# Side-chain replacements in a minibinder for a Streptomyces DUF3168 protein

The target was a DUF3168 domain-containing protein from Streptomyces, possibly a single domain of it.

Target sequence: MRIPPAPPRPPDQTSPAEKAAISAQAAVREVALPMEEALSDADHAVVISLVAALPLVGGFPPRAPLVQVAQSAASPDDVAGVRPIKPLSRWHQEVRWAVDSMTSGRSAVPADVLSGGVSDGLEALVAAIEQRLGVVRIAAEIDLSHDGAYSAAWRKDFLLVTWSHVAVLALTVDD

The site combined a helical face, including I22, A26, R29, E30 and L33, with strands bearing A45, V47 and D174, and nearby loops. It offered both nonpolar patches and acidic side chains.

Starting sequence of the 76-residue binder: RKKLYALYQLLNFLKTVKKAIDEEERKYAKSIAKRLAKRIFDDEDELDEILDIVDNLDDISDEELDEFFERIRRRR

The two are predicted to dock like this:
Amino acid sequence: MRIPPAPPRPPDQTSPAEKAAISAQAAVREVALPMEEALSDADHAVVISLVAALPLVGGFPPRAPLVQVAQSAASPDDVAGVRPIKPLSRWHQEVRWAVDSMTSGRSAVPADVLSGGVSDGLEALVAAIEQRLGVVRIAAEIDLSHDGAYSAAWRKDFLLVTWSHVAVLALTVDD
Amino acid sequence: RKKLYALYQLLNFLKTVKKAIDEEERKYAKSIAKRLAKRIFDDEDELDEILDIVDNLDDISDEELDEFFERIRRRR
């Protein structure tokens, strides 16, 4: 005599990996607002955003070339180039240098007035990403072919890959 | 001022908020989206319109969001 199988469980609406990706995008959005306000002025709008955060297929590191991973994460934009960050500890420093560059053309901004708040913001940004997505194991600067309707005056985009996710951190200035 | 990429980032974030976040996280994320919108939108009528869209985000399709942001972009 066979015992009938238990009824199937209802499907989950959102996986834990998807929840982590959404949480990271929201957390980055939150910590970015004070930094964006401090770095912006009447003529320059700064935006710092985790524009993509996607679970890796199968939960494993990507097997495809770095360009293909970047293209998957950067859709709908085309990826024109990929520059790996070596060593990986430098990705924090590369982001810091990129943030410092956001005001370099405006030399009137008092660097020492903003440096503490921006430095705390950068630490919070890194924590927002890594606490939710895991430690970054592959980092690259990517070149997005984003001409036309939504172009920015200045941009830097970072591909960040963890064990479970691929993400794109976008740093932009509009003028 | 154009702020065109900031518009795109708000659009992209709103699409992210629409994805399967639980109700409490969705409510919090909507509040963050409103703070960003207040920085992007200088026109009071446009700001009121986007704030209403965010409040009713569950009823707004991705196509409707795209159409709204395209209208704003064309004006600029």

Binder helix 1 ran from the target's strands to its helical face, where binder helix 2 also lay. All structures and binding effects described here were computed, not measured. Each variant was made from, and compared with, the best design so far, called the template.

## A6→F and F13→I

In binder helix 1, A6 made a backbone hydrogen bond to target D174, and F13 rested against target A26 and R29. With A6→F and F13→I, the binder was predicted to bind far less strongly. The variant had no reliable placement. Crowding at position 6 or loss of the ring at 13 could have been responsible.

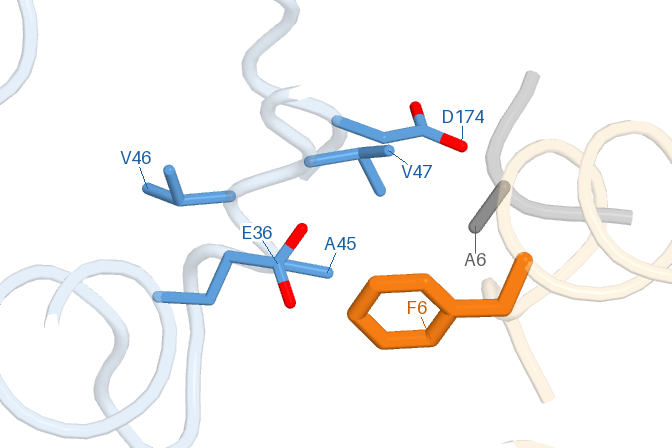
A6→F near target A45, V47 and D174, with the old side chain gray, the new one orange and target residues blue. Here and below, any dashes link polar atoms that lie close in one sampled model; some don't hold up in repeat predictions, and the text doesn't count them.

## K3→D and K19→D

Binder K3, in the N-terminal loop, lay against target A45, while K19 in helix 1 grazed target I22. Against the template, K3→D with K19→D was predicted to give a much poorer binder. Its position on the target was uncertain. Two new carboxylates may have been unwelcome at an acidic site, though neither was tested alone.

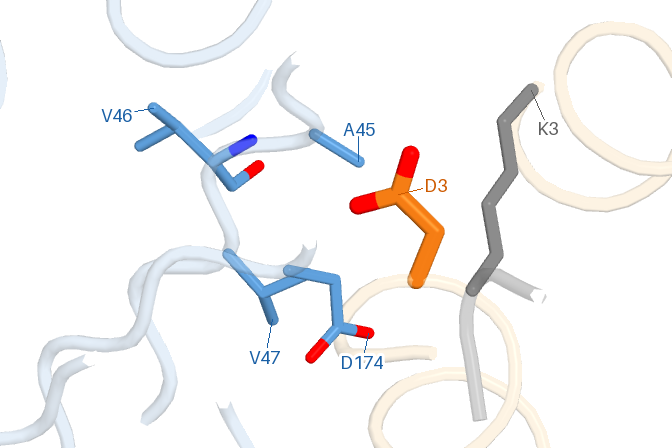
K3→D, laid onto the template's pose, near target A45, V47 and D174.

## Y8→R

Binder Y8, in helix 1, packed against target Y150. The calculation for Y8→R gave tighter binding. Arginine kept the Y150 contact and formed a salt bridge with target D77. Binder Y5 gained contact with target V47, while A6 lost its bond to D174. A long, positive side chain probably suited this spot by reaching both the ring and the acidic loop. The variant became the template.

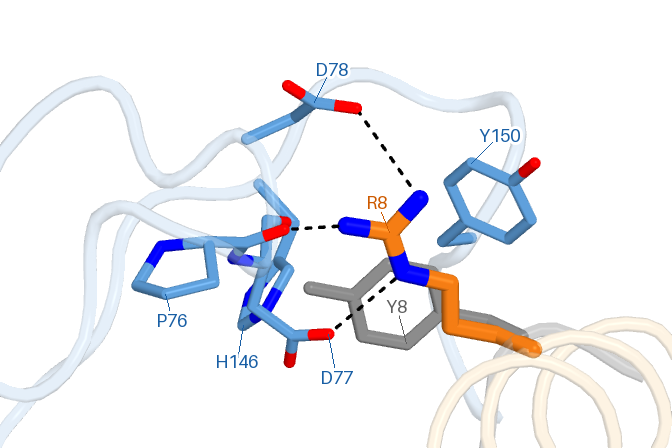
Y8→R beside target D77, D78 and Y150.

## L36→F

Binder L36, in helix 2, sat against target R29 and L33. Edited by L36→F, the binder was expected to bind far more strongly. Phenylalanine touched the same two residues, and the gain came despite the loss of binder R8's salt bridge to D77. The broader ring probably covered the leucine and the arginine's aliphatic stem more fully. F36 was carried forward alongside R8.

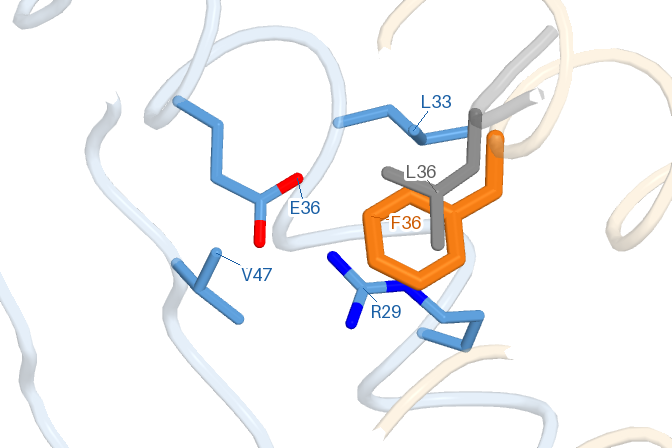
L36→F beside target R29 and L33.

## Y28→G

Binder Y28, in helix 2, packed against target E30 and hydrogen-bonded to it. Relative to the template, Y28→G left predicted binding about the same. Glycine made no lasting contact, which suggested that the tyrosine's interactions added little overall. The template kept Y28.

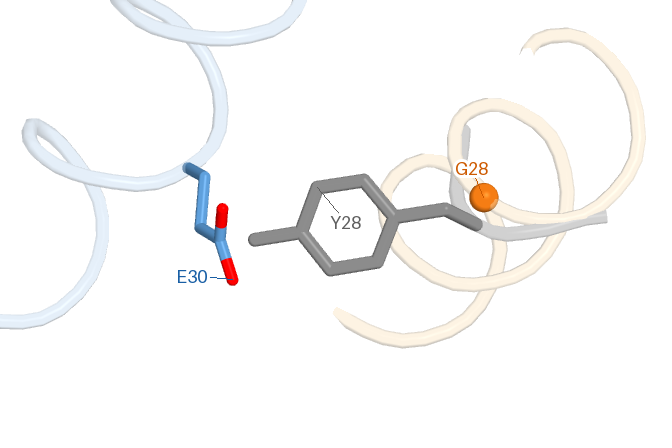
Y28→G opposite target E30.

## R1→I

Binder R1 had paired with target D43 in the starting design but had no persistent partner in the template. Computed binding for R1→I was much weaker, and the complex could not be modelled with confidence. A positive charge might have helped near the acidic loops, but the contacts did not explain the loss.

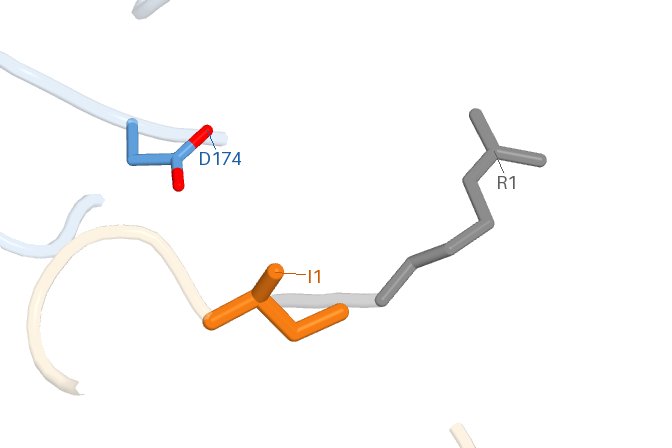
R1→I, laid onto the template's pose, with target D174.

## A20→I

Binder A20, in the loop after helix 1, only brushed target I22. With A20→I, the binder was predicted to hold the target far less tightly. No dependable pose emerged. The turn may have lacked room for a branched side chain.

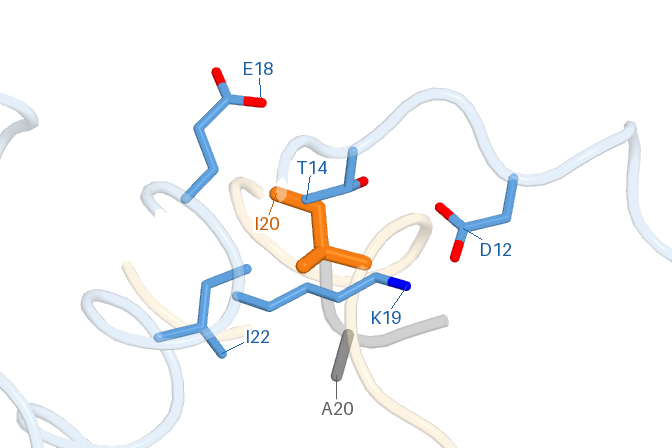
A20→I, laid onto the template's pose, near target E18, K19 and I22.

## R26→E

Binder R26, in helix 2, made slight contact with target R9. Against the template, R26→E was predicted to leave a far poorer binder, with no well-defined placement. Glutamate might have been expected to complement R9, so charge pairing at the interface did not account for the result.

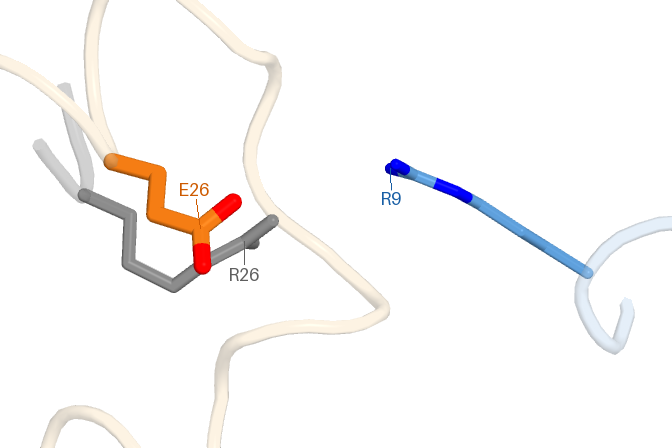
R26→E near target R9.

## K2→H and R39→W

Binder K2, in the N-terminal loop, had no stable target contact. R39, in helix 2, formed a salt bridge with target E36 and hydrogen bonds to S40 and the V46 backbone, but lay close to the like-charged target R29. Computed binding for K2→H with R39→W was essentially unaltered.

Histidine settled against target D43, H44, A45, D174 and D175, while tryptophan kept only packing with E36. Binder R8 regained its D77 salt bridge. New contacts may have offset the lost polar bonds, and neither replacement was kept.

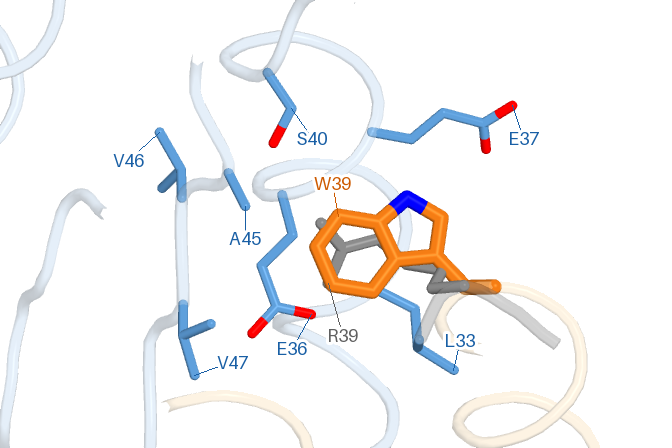
R39→W near target L33, E36, S40 and V46.

## K2→I

Binder K2, still without a regular partner, was next replaced alone. Edited by K2→I, the binder was expected to bind far less strongly, and its pose was unresolved. Since histidine had been tolerated in a pair, lysine did not seem essential. The acidic surroundings may simply have preferred a polar residue.

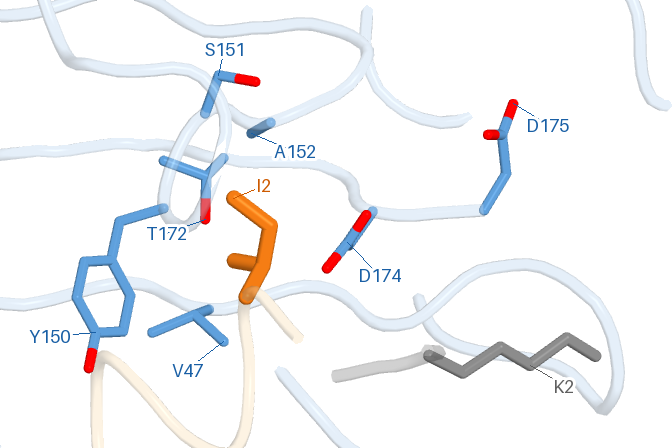
K2→I, laid onto the template's pose, near target D174 and D175.

## F13→I and F36→L

Binder F13 contacted target A26 and R29, and F36 contacted target R29 and L33. Compared with the template, F13→I with F36→L was predicted to make a much poorer binder.

The pose shifted, with I13 keeping only R29 and L36 merely skimming target V47. New bonds to target D174, D175 and E37 appeared, but contacts with I22, S40 and S49 were lost. The two rings probably helped seat the binder around target R29. Undoing L36→F could have explained much of the loss, so the share of F13→I remained unknown.

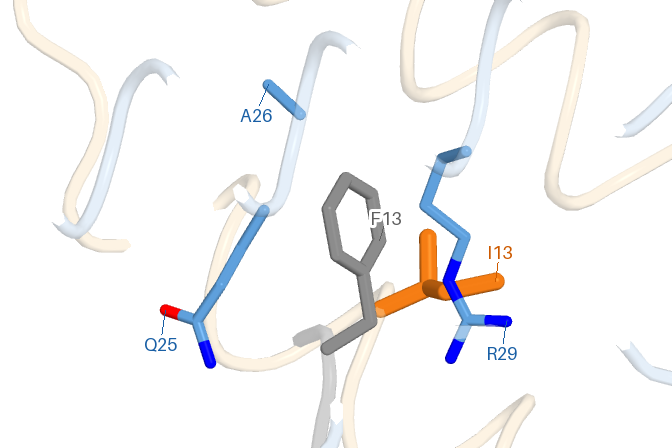
F13→I beside target Q25, A26 and R29.

## Q9→E and Y28→K

Binder Q9, in helix 1, touched target V47 and hydrogen-bonded to S49 and D77, while Y28 bonded to target E30. The calculation for Q9→E with Y28→K showed little change in binding. Glutamate kept V47 and S49 but lost D77, lysine formed a salt bridge with E30, and binder R1 picked up target A42. These exchanges may have balanced out, and the template stood.

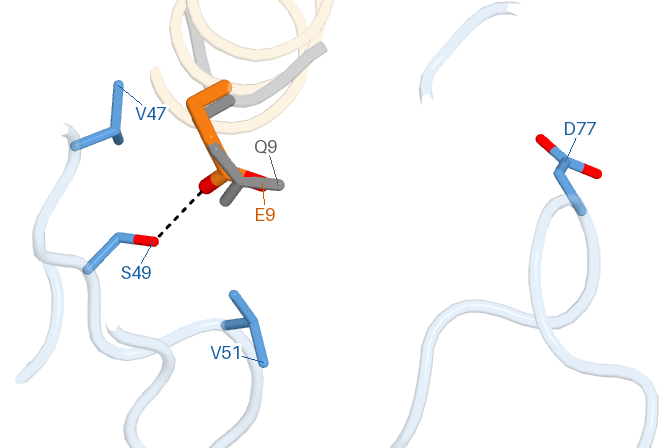
Q9→E near target V47, S49 and D77.

## R26→K

Binder R26 lay at the fringe of the interface, just reaching target R9. With R26→K, the binder was predicted to bind much less strongly and could not be placed reliably. Keeping the positive charge was apparently not enough.

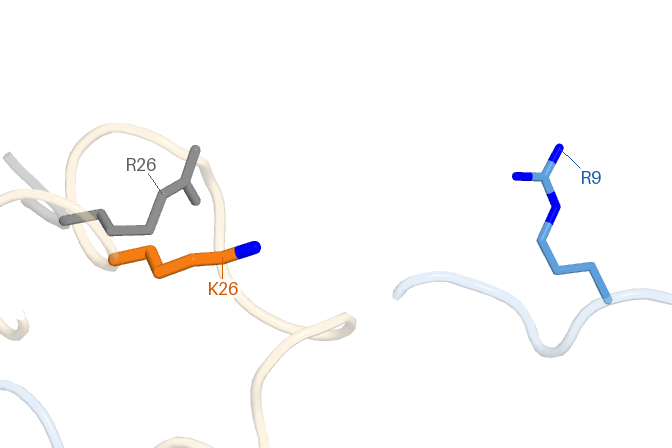
R26→K near target R9.

## R26→V

The same helix 2 arginine, in marginal contact with target R9, was changed to valine. Against the template, R26→V was also predicted to give a far poorer binder, again of uncertain pose. Acidic, basic and nonpolar replacements had now fared alike. Arginine may have supported the binder's own structure, but its target contact offered no explanation.

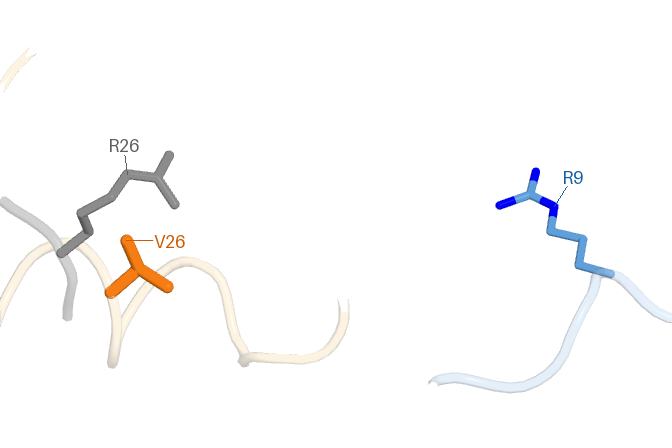
R26→V near target R9.

## A6→R and R39→Q

Binder A6 lightly touched target V47, while R39 bonded to target E36, S40 and V46 close to target R29. Computed binding for A6→R with R39→Q was tighter.

R6 lay across target A45 and V47, Q39 packed against target L33 and hydrogen-bonded to its backbone, and binder K3 gained a bond to the A42 backbone. Better coverage of the strand or relief of repulsion from R29 could have contributed. Both replacements entered the template.

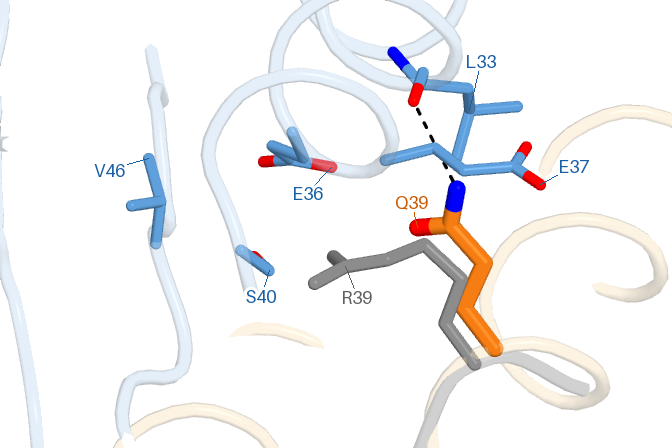
R39→Q near target L33, E36 and S40.

## L4→I and R6→A

In binder helix 1, L4 touched target Y150 and made a backbone hydrogen bond to D174, while R6 covered target A45 and V47. Edited by L4→I and R6→A, the binder was expected to bind about as strongly.

I4 kept Y150 but lost the D174 bond, A6 scarcely reached V47, and binder K3 lost its bond to A42. This hinted that Q39 mattered more than R6 in the preceding gain, although L4→I could have masked a loss. The template was retained.

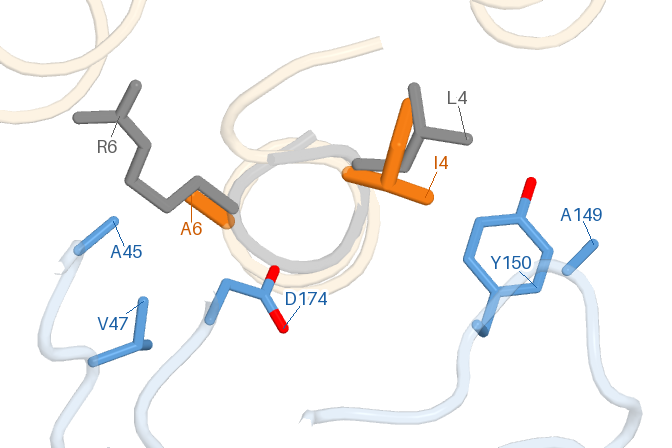
L4→I and R6→A near target A45, V47, Y150 and D174.

## A29→P

Binder A29, within helix 2, made glancing contact with target A26. Relative to the template, A29→P was predicted to leave a much poorer binder. Proline packed against A26, but binder L4 lost its backbone bond to D174. Lacking an amide hydrogen, proline probably distorted the helix.

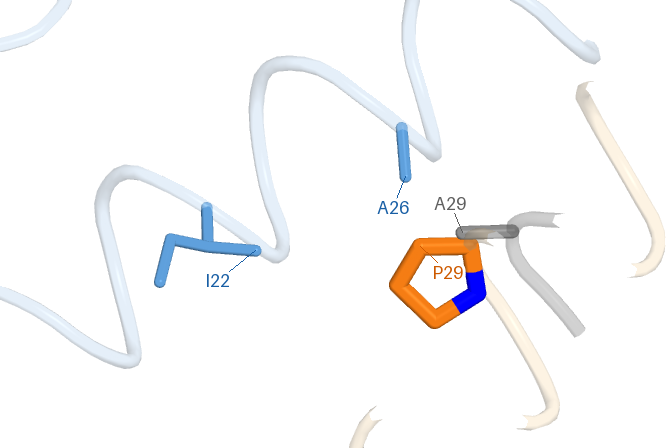
A29→P near target I22 and A26.

## A20→F

Binder A20, in the loop between helices 1 and 2, sat just within reach of target I22. The calculation for A20→F gave far weaker binding and no trustworthy pose. Together with the isoleucine result, this suggested that the turn needed a small residue.

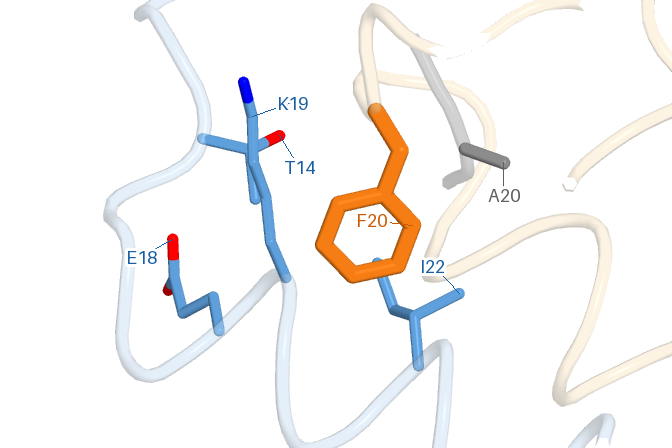
A20→F, laid onto the template's pose, near target T14, E18 and I22.

## The final design and the target's preferences

The best design carried A6→R, Y8→R, L36→F and R39→Q. It was predicted to bind far more strongly than the starting design, with a confidently modelled interface.

Final sequence: RKKLYRLRQLLNFLKTVKKAIDEEERKYAKSIAKRFAKQIFDDEDELDEILDIVDNLDDISDEELDEFFERIRRRR

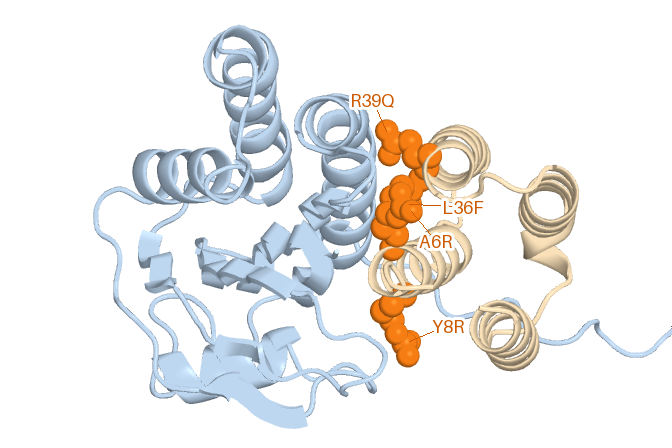
The final complex, with the target pale blue, the binder pale orange and side chains that differ from the start as orange spheres.

On the target's helical face, the predictions favored aromatic packing around R29 and L33, most clearly from binder F36. Binder F13 and I32 flanked R29, though neither was tested alone. Neutral, polar Q39 suited the L33 backbone, on the evidence of a paired replacement, while Y28 appeared dispensable.

Toward the strands and loops, the predictions favored arginine at binder position 8, which touched target Y150 and, in the final model, paired with D78. Binder L4 and Y5 supplied backbone bonds to target D174, and Y5, R6 and Q9 covered V47. Position 6 also tolerated alanine alongside I4.

The predictions disfavored isoleucine at binder positions 1 and 2, aspartates at 3 and 19 together, bulky residues at 20, proline at 29 and every replacement tried for R26. Having little target contact did not make a position safe to change.